User: The target is the MshD_2 protein from Rhodobacterales, possibly a single domain of it.

Target sequence: MTVRRLEPEDGEAWFRLLVEGATLFPAAFLQTPGEARATPRDRLPSIMRDGHHWGVFEGDDLVGFASIRFQTLSRMAHRAYLGPFYIRPAWQGTGAAYRLLDGVLAILRESGIRQVDLWVAEANGRAFAFYERHGFVKVGRMPRAVIMEDTGPEADLLMVAMLDGADPSV

Starting binder: MTKEEKIRELGYIFLDLYQKYGKEKARELVLENYGGELEAEELTDLMAYVDVVYQKYGPKGATSEEIVDAAVDVLIFNIKNR

Computed backbone of the complex, before any changes:
Amino acid sequence: MTVRRLEPEDGEAWFRLLVEGATLFPAAFLQTPGEARATPRDRLPSIMRDGHHWGVFEGDDLVGFASIRFQTLSRMAHRAYLGPFYIRPAWQGTGAAYRLLDGVLAILRESGIRQVDLWVAEANGRAFAFYERHGFVKVGRMPRAVIMEDTGPEADLLMVAMLDGADPSV
Amino acid sequence: MTKEEKIRELGYIFLDLYQKYGKEKARELVLENYGGELEAEELTDLMAYVDVVYQKYGPKGATSEEIVDAAVDVLIFNIKNR
């Protein structure tokens, strides 16, 4: 498995994973399946080029992706946001998630990022435990972060990983 | 039999075996007895999608048809968009 930045040529593969993830794991994606499917196909190359998306690959096959948003204001430039983070179901439990997260965190550390934050659904204990094992700590809660068609309002938990060893409680 | 009909039939077979013997045994039996009926990756994906949908909606009373239809819809979308 290799981890690399997604290129314009990866746009169709990324799109398939976006729709798959929004369909199978709706609490982990803000977009509904219909909203994801509505992504303009002619915009896929620019979405890859202008955004910061990384993939984990098995050979030529994209099996997971993670998206990063950097902060451009100088007071916030030490921060990056991670989301979404997705592994195809057939590749869960194979180490693909660890490879992708480790790869992305290493890239961010090399870029001078000192902390990474993300939101994880409160009901998703597996994802929460996965992030905890990678040094993320819960620092907040967003009530009614999304409204799900089947379960109604669901909260998200805010987690932060300090890449420079600082204490997140300060 | 169309490819879509074969996929749906295999989805039902996997779900039935899963309910009887658990996920790991069901996967083994499907691969052993039906492994040539689809591309290996498509069959692996089908079983993974059925597993996800069954774990989420089975306890909430979803029928076998509802579970299989949801999983097949995801697989068919991915096949059509390769």

Model: Every structure and binding effect here is a computational prediction, plausible but unmeasured.

User: Rate the binder mutation Asp45Ser for predicted binding.

Model: Very harmful, most likely. Asp45, on the binder's third helix, forms a salt bridge with target Arg88. Serine is shorter and uncharged, and the candidate has no reliable docking, which suggests the bridge is an anchor.

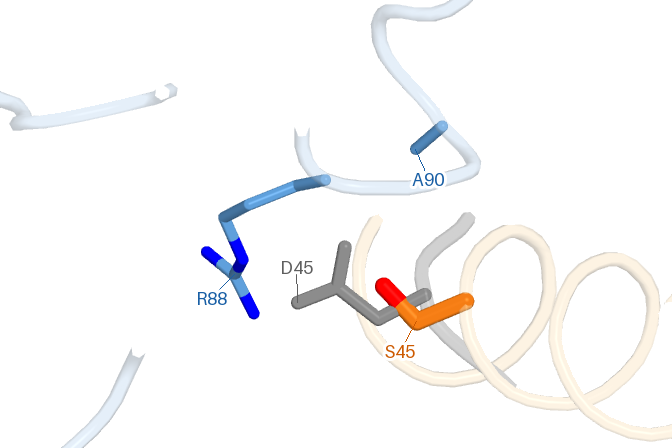
Asp45Ser beside target Arg88 and Ala90, with the old side chain gray, the new one orange and target residues blue. In every panel, a dashed line is a polar contact in that particular model; a bond that most other predictions lack is treated as absent in the text.

User: Where does Glu41Tyr with Asp45Asn land relative to the parent, the best design so far?

Model: Below it, in the prediction. Tyrosine removes a negative charge near target Asp61, but asparagine cannot form the salt bridge with target Arg88. The placement is uncertain, and the lost bridge is a suspect, though neither mutation is isolated.

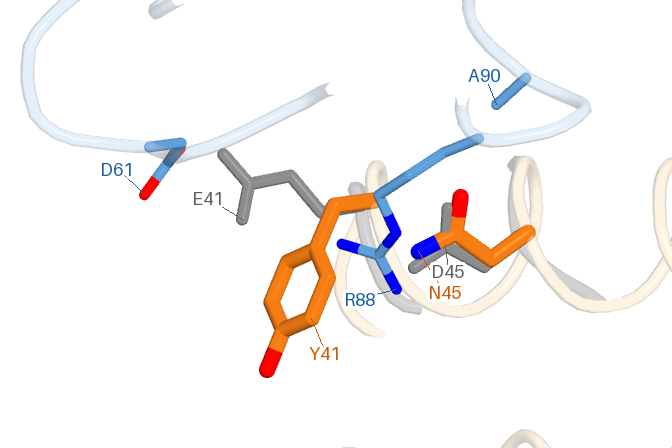
Glu41Tyr and Asp45Asn with target Asp61, Arg88 and Ala90.

User: Describe the predicted binding consequence of Ala48Ile.

Model: Decline. Ala48, on the binder's third helix, rests against target Pro89 and Ala90. Isoleucine yields no dependable complex, perhaps because its branched side chain needs too much room.

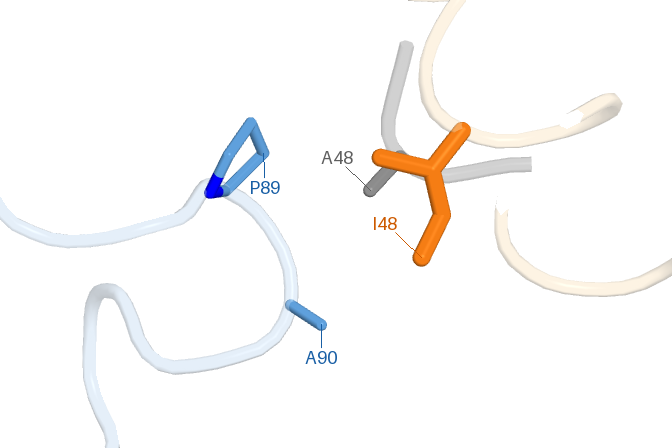
Ala48Ile next to target Pro89 and Ala90.

User: In the model, does Lys60His with Asn78Leu tighten or loosen the complex?

Model: Neither; predicted binding is about level, so the parent stays. Histidine loses Lys60's salt bridge to target Asp150. On the fourth helix, leucine trades Asn78's hydrogen bond to target Glu20 for packing against target Arg16, Val19 and Glu20. Other contacts also shift, and gains may offset losses.

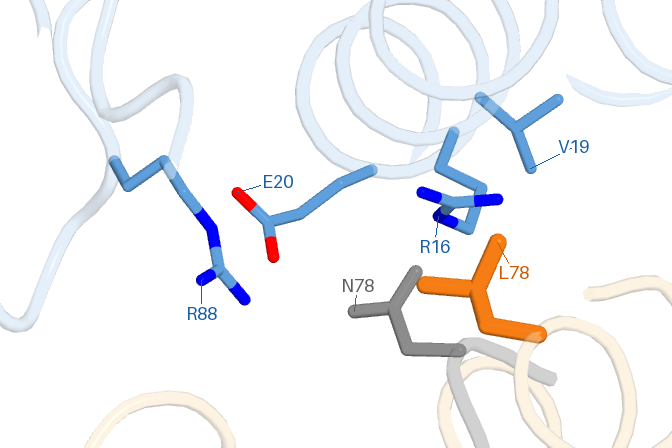
Asn78Leu among target Arg16, Val19, Glu20 and Arg88.

User: Estimate whether Asn78Ile improves, impairs or maintains binding.

Model: Likely improves it greatly, and this candidate becomes the parent. The hydrogen bond to target Glu20 gives way to packing against target Arg16. Arginine's hydrocarbon stem may suit a nonpolar neighbor, though that contact hardly explains so large a gain.

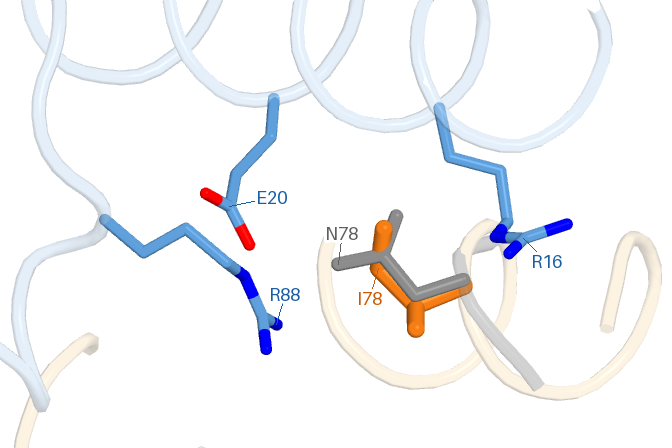
Asn78Ile with target Arg16, Glu20 and Arg88.

User: Rate Ala48Val with Arg82Glu for predicted binding.

Model: Very harmful, most likely. Valine keeps target Pro89 but loses Ala90. At the binder's tail, glutamate lies against target Arg16, which Arg82 only grazes. Binder Tyr49, Val74 and Asn81 each lose some packing, so bulk at 48 may disturb the fit, although either mutation could be responsible.

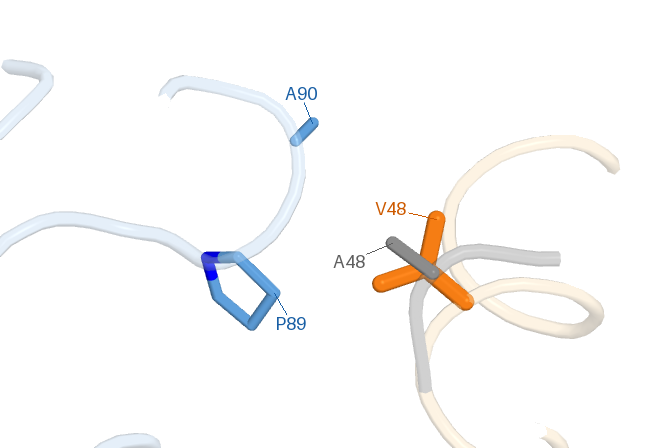
Ala48Val beside target Pro89 and Ala90.

User: Where does Phe77Asn land relative to the parent?

Model: Far below it, by prediction. Phe77, on the binder's fourth helix, covers target Phe15 and Val19. Small, polar asparagine probably cannot replace the ring on this hydrophobic patch, and no convincing complex emerges.

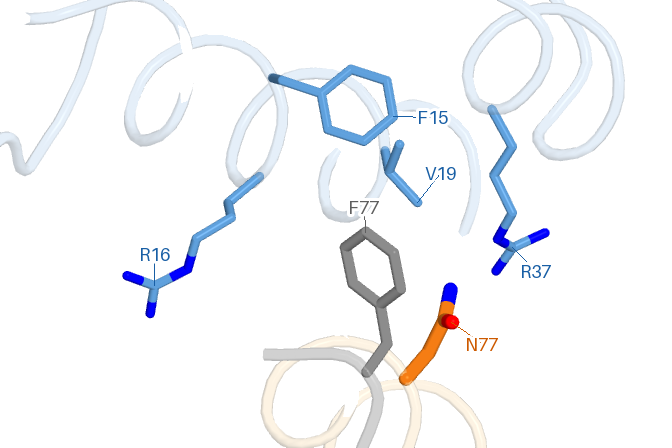
Phe77Asn with target Phe15, Arg16, Val19 and Arg37.

User: Briefly describe the binding consequence of Val52Phe.

Model: A steep predicted decline. Val52, on the binder's third helix, nestles among target Leu24, Phe25 and Pro89. Phenylalanine is also hydrophobic, yet leaves the docking unresolved, suggesting that size and shape matter here.

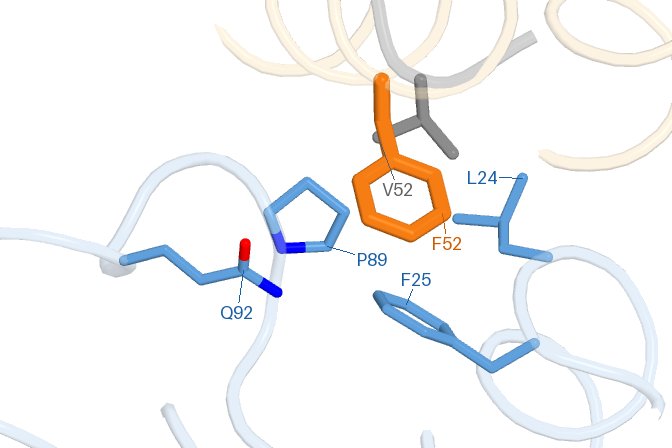
Val52Phe among target Leu24, Phe25, Pro89 and Gln92.

User: Does Tyr49Leu with Lys60Glu tighten or loosen the modelled complex?

Model: It loosens it greatly in the model. Binder Tyr49 hydrogen-bonds to target Glu20 and Arg88 and lies against Glu20, Leu24 and Pro89. Leucine's side chain cannot make those bonds. Binder Lys60 only brushes target Asp150 and Thr151, where glutamate might be repelled. The candidate's position is uncertain, and the two effects cannot be separated.

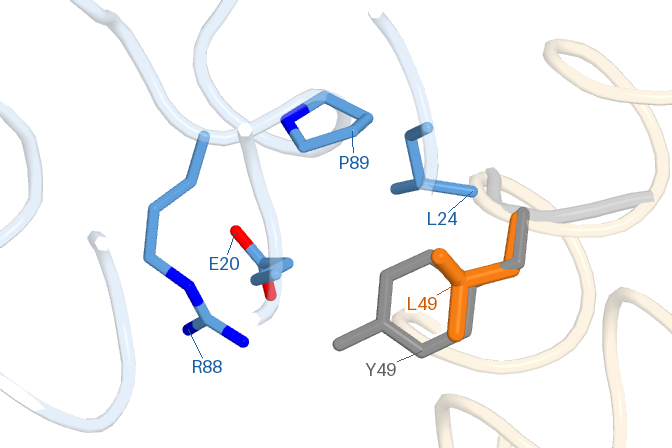
Tyr49Leu, overlaid on the parent's pose, with target Glu20, Leu24, Arg88 and Pro89.

User: Estimate whether Ala48Lys improves, impairs or maintains binding.

Model: Likely impairs it severely. A long, charged chain replaces the methyl group against target Pro89 and Ala90, and the binder finds no trustworthy placement. As with isoleucine and valine, crowding is a plausible cause.

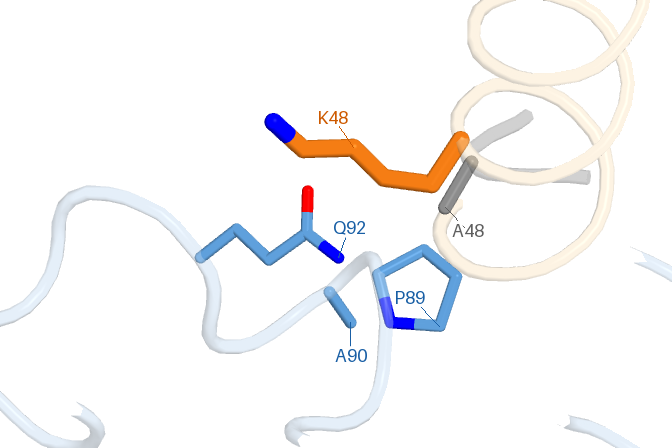
Ala48Lys near target Pro89, Ala90 and Gln92.

User: Rate Asn81Leu for predicted binding.

Model: Very harmful, most likely. Asn81, ending the binder's fourth helix, touches target Arg16, shares a backbone hydrogen bond with it, and hydrogen-bonds to target Arg41. Leucine instead meets target Phe15 and Arg41, with a backbone bond to the latter. Binder Tyr49 also loses its bond to target Arg88, and binder Ala48 its contact with target Pro89, so asparagine may help align the whole interface.

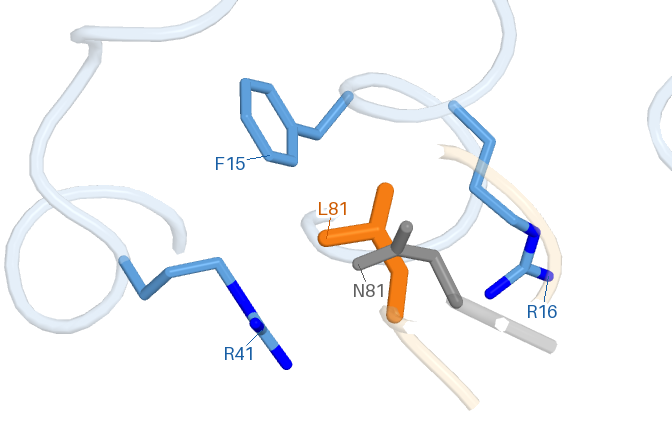
Asn81Leu with target Phe15, Arg16 and Arg41.

User: Where does Phe77His with Arg82Leu land relative to the parent?

Model: Far below it, as computed, with no clear binding arrangement. Histidine keeps a ring, but a smaller, more polar one, probably less suited to target Phe15 and Val19. Binder Arg82 scarcely reaches target Arg16, making position 77 the likelier, though unproven, cause.

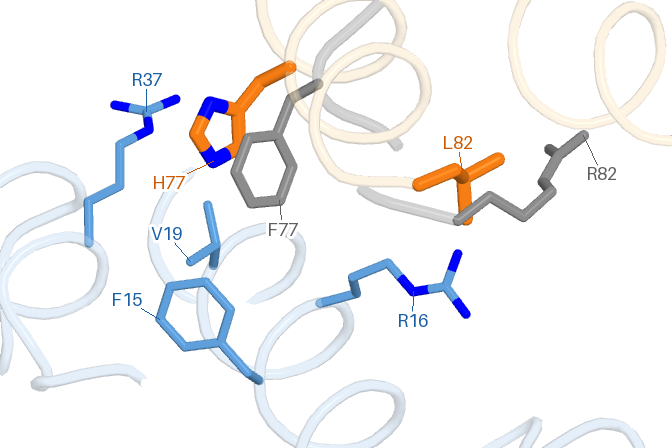
Phe77His and Arg82Leu with target Phe15, Arg16, Val19 and Arg37.

User: Sum up the binding consequence of Val52Leu.

Model: A large predicted decline. Leucine adds just one carbon and moves the branch point, yet the docking becomes unreliable. Together with phenylalanine, this suggests that target Leu24, Phe25 and Pro89 leave little spare room around valine.

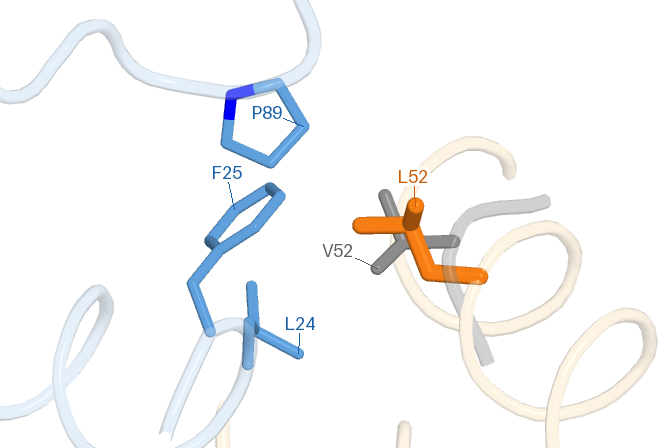
Val52Leu among target Leu24, Phe25 and Pro89.

User: In the model, does Lys56Gln with Lys80Glu tighten or loosen the complex?

Model: It tightens the modelled complex, and both mutations join Asn78Ile in the parent. Lys56, on the binder's third helix, only skims target Leu24 and Pro26, whereas glutamine's amide hydrogen-bonds to the Leu24 backbone. Binder position 80 has no lasting target contact either way. The new bond may explain the gain, but the altered charge could contribute.

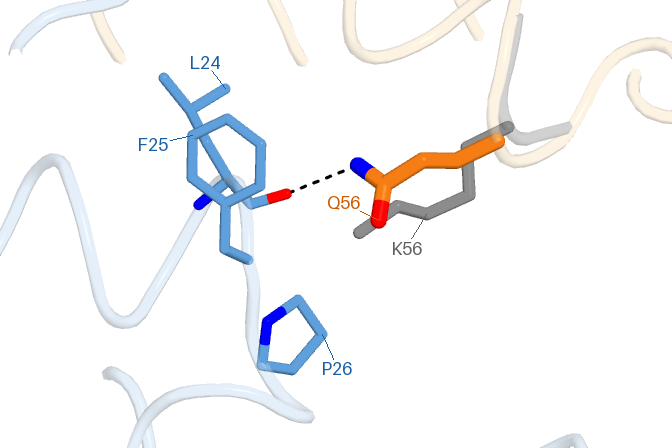
Lys56Gln beside target Leu24, Phe25 and Pro26.

User: Estimate whether Asp45Ser with Ile78Trp improves, impairs or maintains binding.

Model: Likely impairs it badly. In this parent, Ile78 touches target Arg16 and Glu20; tryptophan reaches target Arg16, Leu17 and Arg88. Serine gives up the salt bridge to that Arg88 and makes no steady contact. Since Asp45Ser alone is already very damaging in the starting design, tryptophan's own effect is unclear.

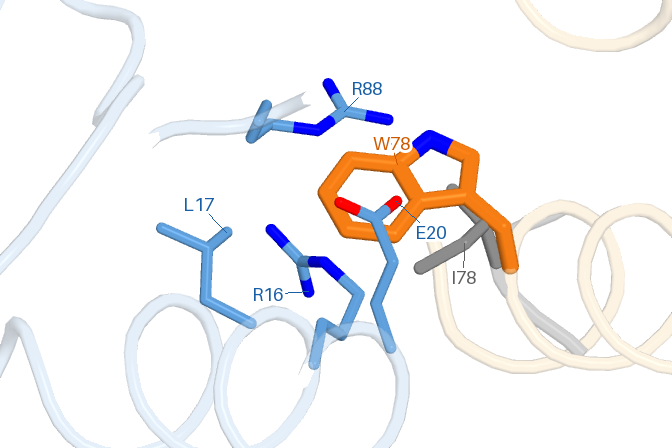
Ile78Trp with target Arg16, Leu17, Glu20 and Arg88.

User: Rate Asp45Glu with Phe77Gln for predicted binding.

Model: Very harmful, most likely, and the binder cannot be placed reliably. Glutamate keeps the charge facing target Arg88 but lengthens its reach. Glutamine removes a ring that now contacts target Phe15, Arg16, Val19 and Arg37. The loss matches the other polar replacements at 77, so glutamate cannot be judged separately.

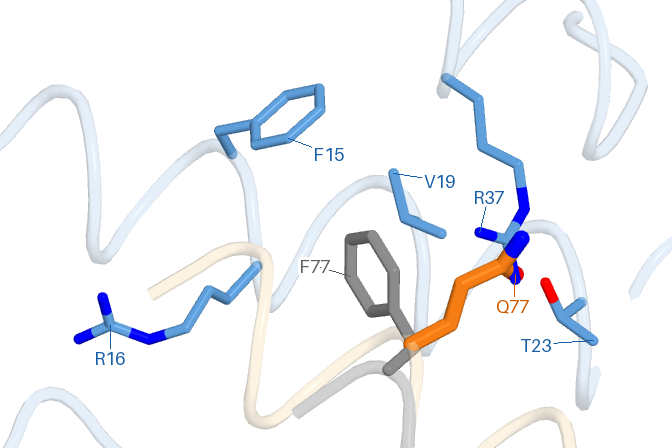
Phe77Gln, overlaid on the parent's pose, with target Phe15, Arg16, Val19, Thr23 and Arg37.

User: Where does Lys60Val with Val74Asn land relative to the parent?

Model: Far below it in the prediction, without a dependable docking. Val74, on the binder's fourth helix, sits against target Glu20, Thr23 and Leu24, while binder Lys60 hardly meets target Asp150 and Thr151. A polar amide in the packed site seems the likelier problem, though the pairing leaves that open.

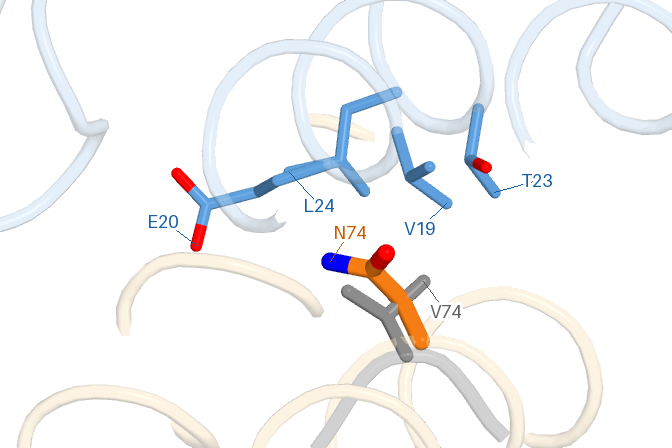
Val74Asn with target Val19, Glu20, Thr23 and Leu24.

User: Describe the predicted binding consequence of Glu41Ser with Ala70Ile.

Model: Improvement. Both mutations are kept. Serine makes no stable contact but removes a negative charge near target Asp61. On the fourth helix, isoleucine lightly touches target Thr23 and Leu24, where alanine has no steady contact. Binder Val52 regains packing against target Leu24, and binder Asp73 gains a salt bridge with target Arg37. Reduced repulsion and a better fit may both help.

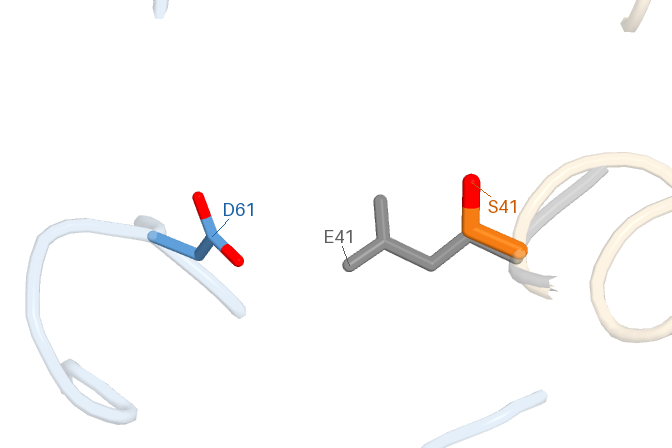
Glu41Ser near target Asp61.

User: Which design is best overall?

Model: The one carrying Glu41Ser, Lys56Gln, Ala70Ile, Asn78Ile and Lys80Glu. It is predicted to bind far better than the start, with a confidently modelled interface.

Final binder: MTKEEKIRELGYIFLDLYQKYGKEKARELVLENYGGELEASELTDLMAYVDVVYQQYGPKGATSEEIVDIAVDVLIFIIENR

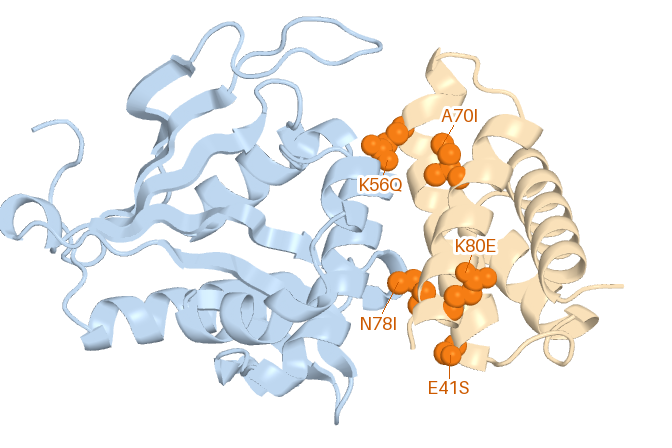
The final complex, with the target pale blue, the binder pale orange and side chains that differ from the start as orange spheres.

User: What does this target want from a binder?

Model: On the binder's third helix, the predictions favor Asp45 pairing with target Arg88, and Tyr49 hydrogen-bonding to target Glu20 and Arg88. They favor a tiny Ala48 against target Pro89 and Ala90, and a compact Val52 against target Leu24, Phe25 and Pro89.

On the fourth helix, they favor nonpolar Val74 by target Thr23 and Leu24, aromatic Phe77 over target Phe15 and Val19, and polar Asn81 bonding to target Arg16 and Arg41. Binder Ile78, against target Arg16, is the only gain traced to a single mutation. Paired mutations give less direct support for an amide at 56, a neutral residue at 41 and a larger hydrophobic one at 70.

The predictions argue against enlarging binder positions 48 or 52, removing the charge at 45, making 77 polar or putting leucine at 81, and, less certainly, against losing the tyrosine at 49 or making 74 polar.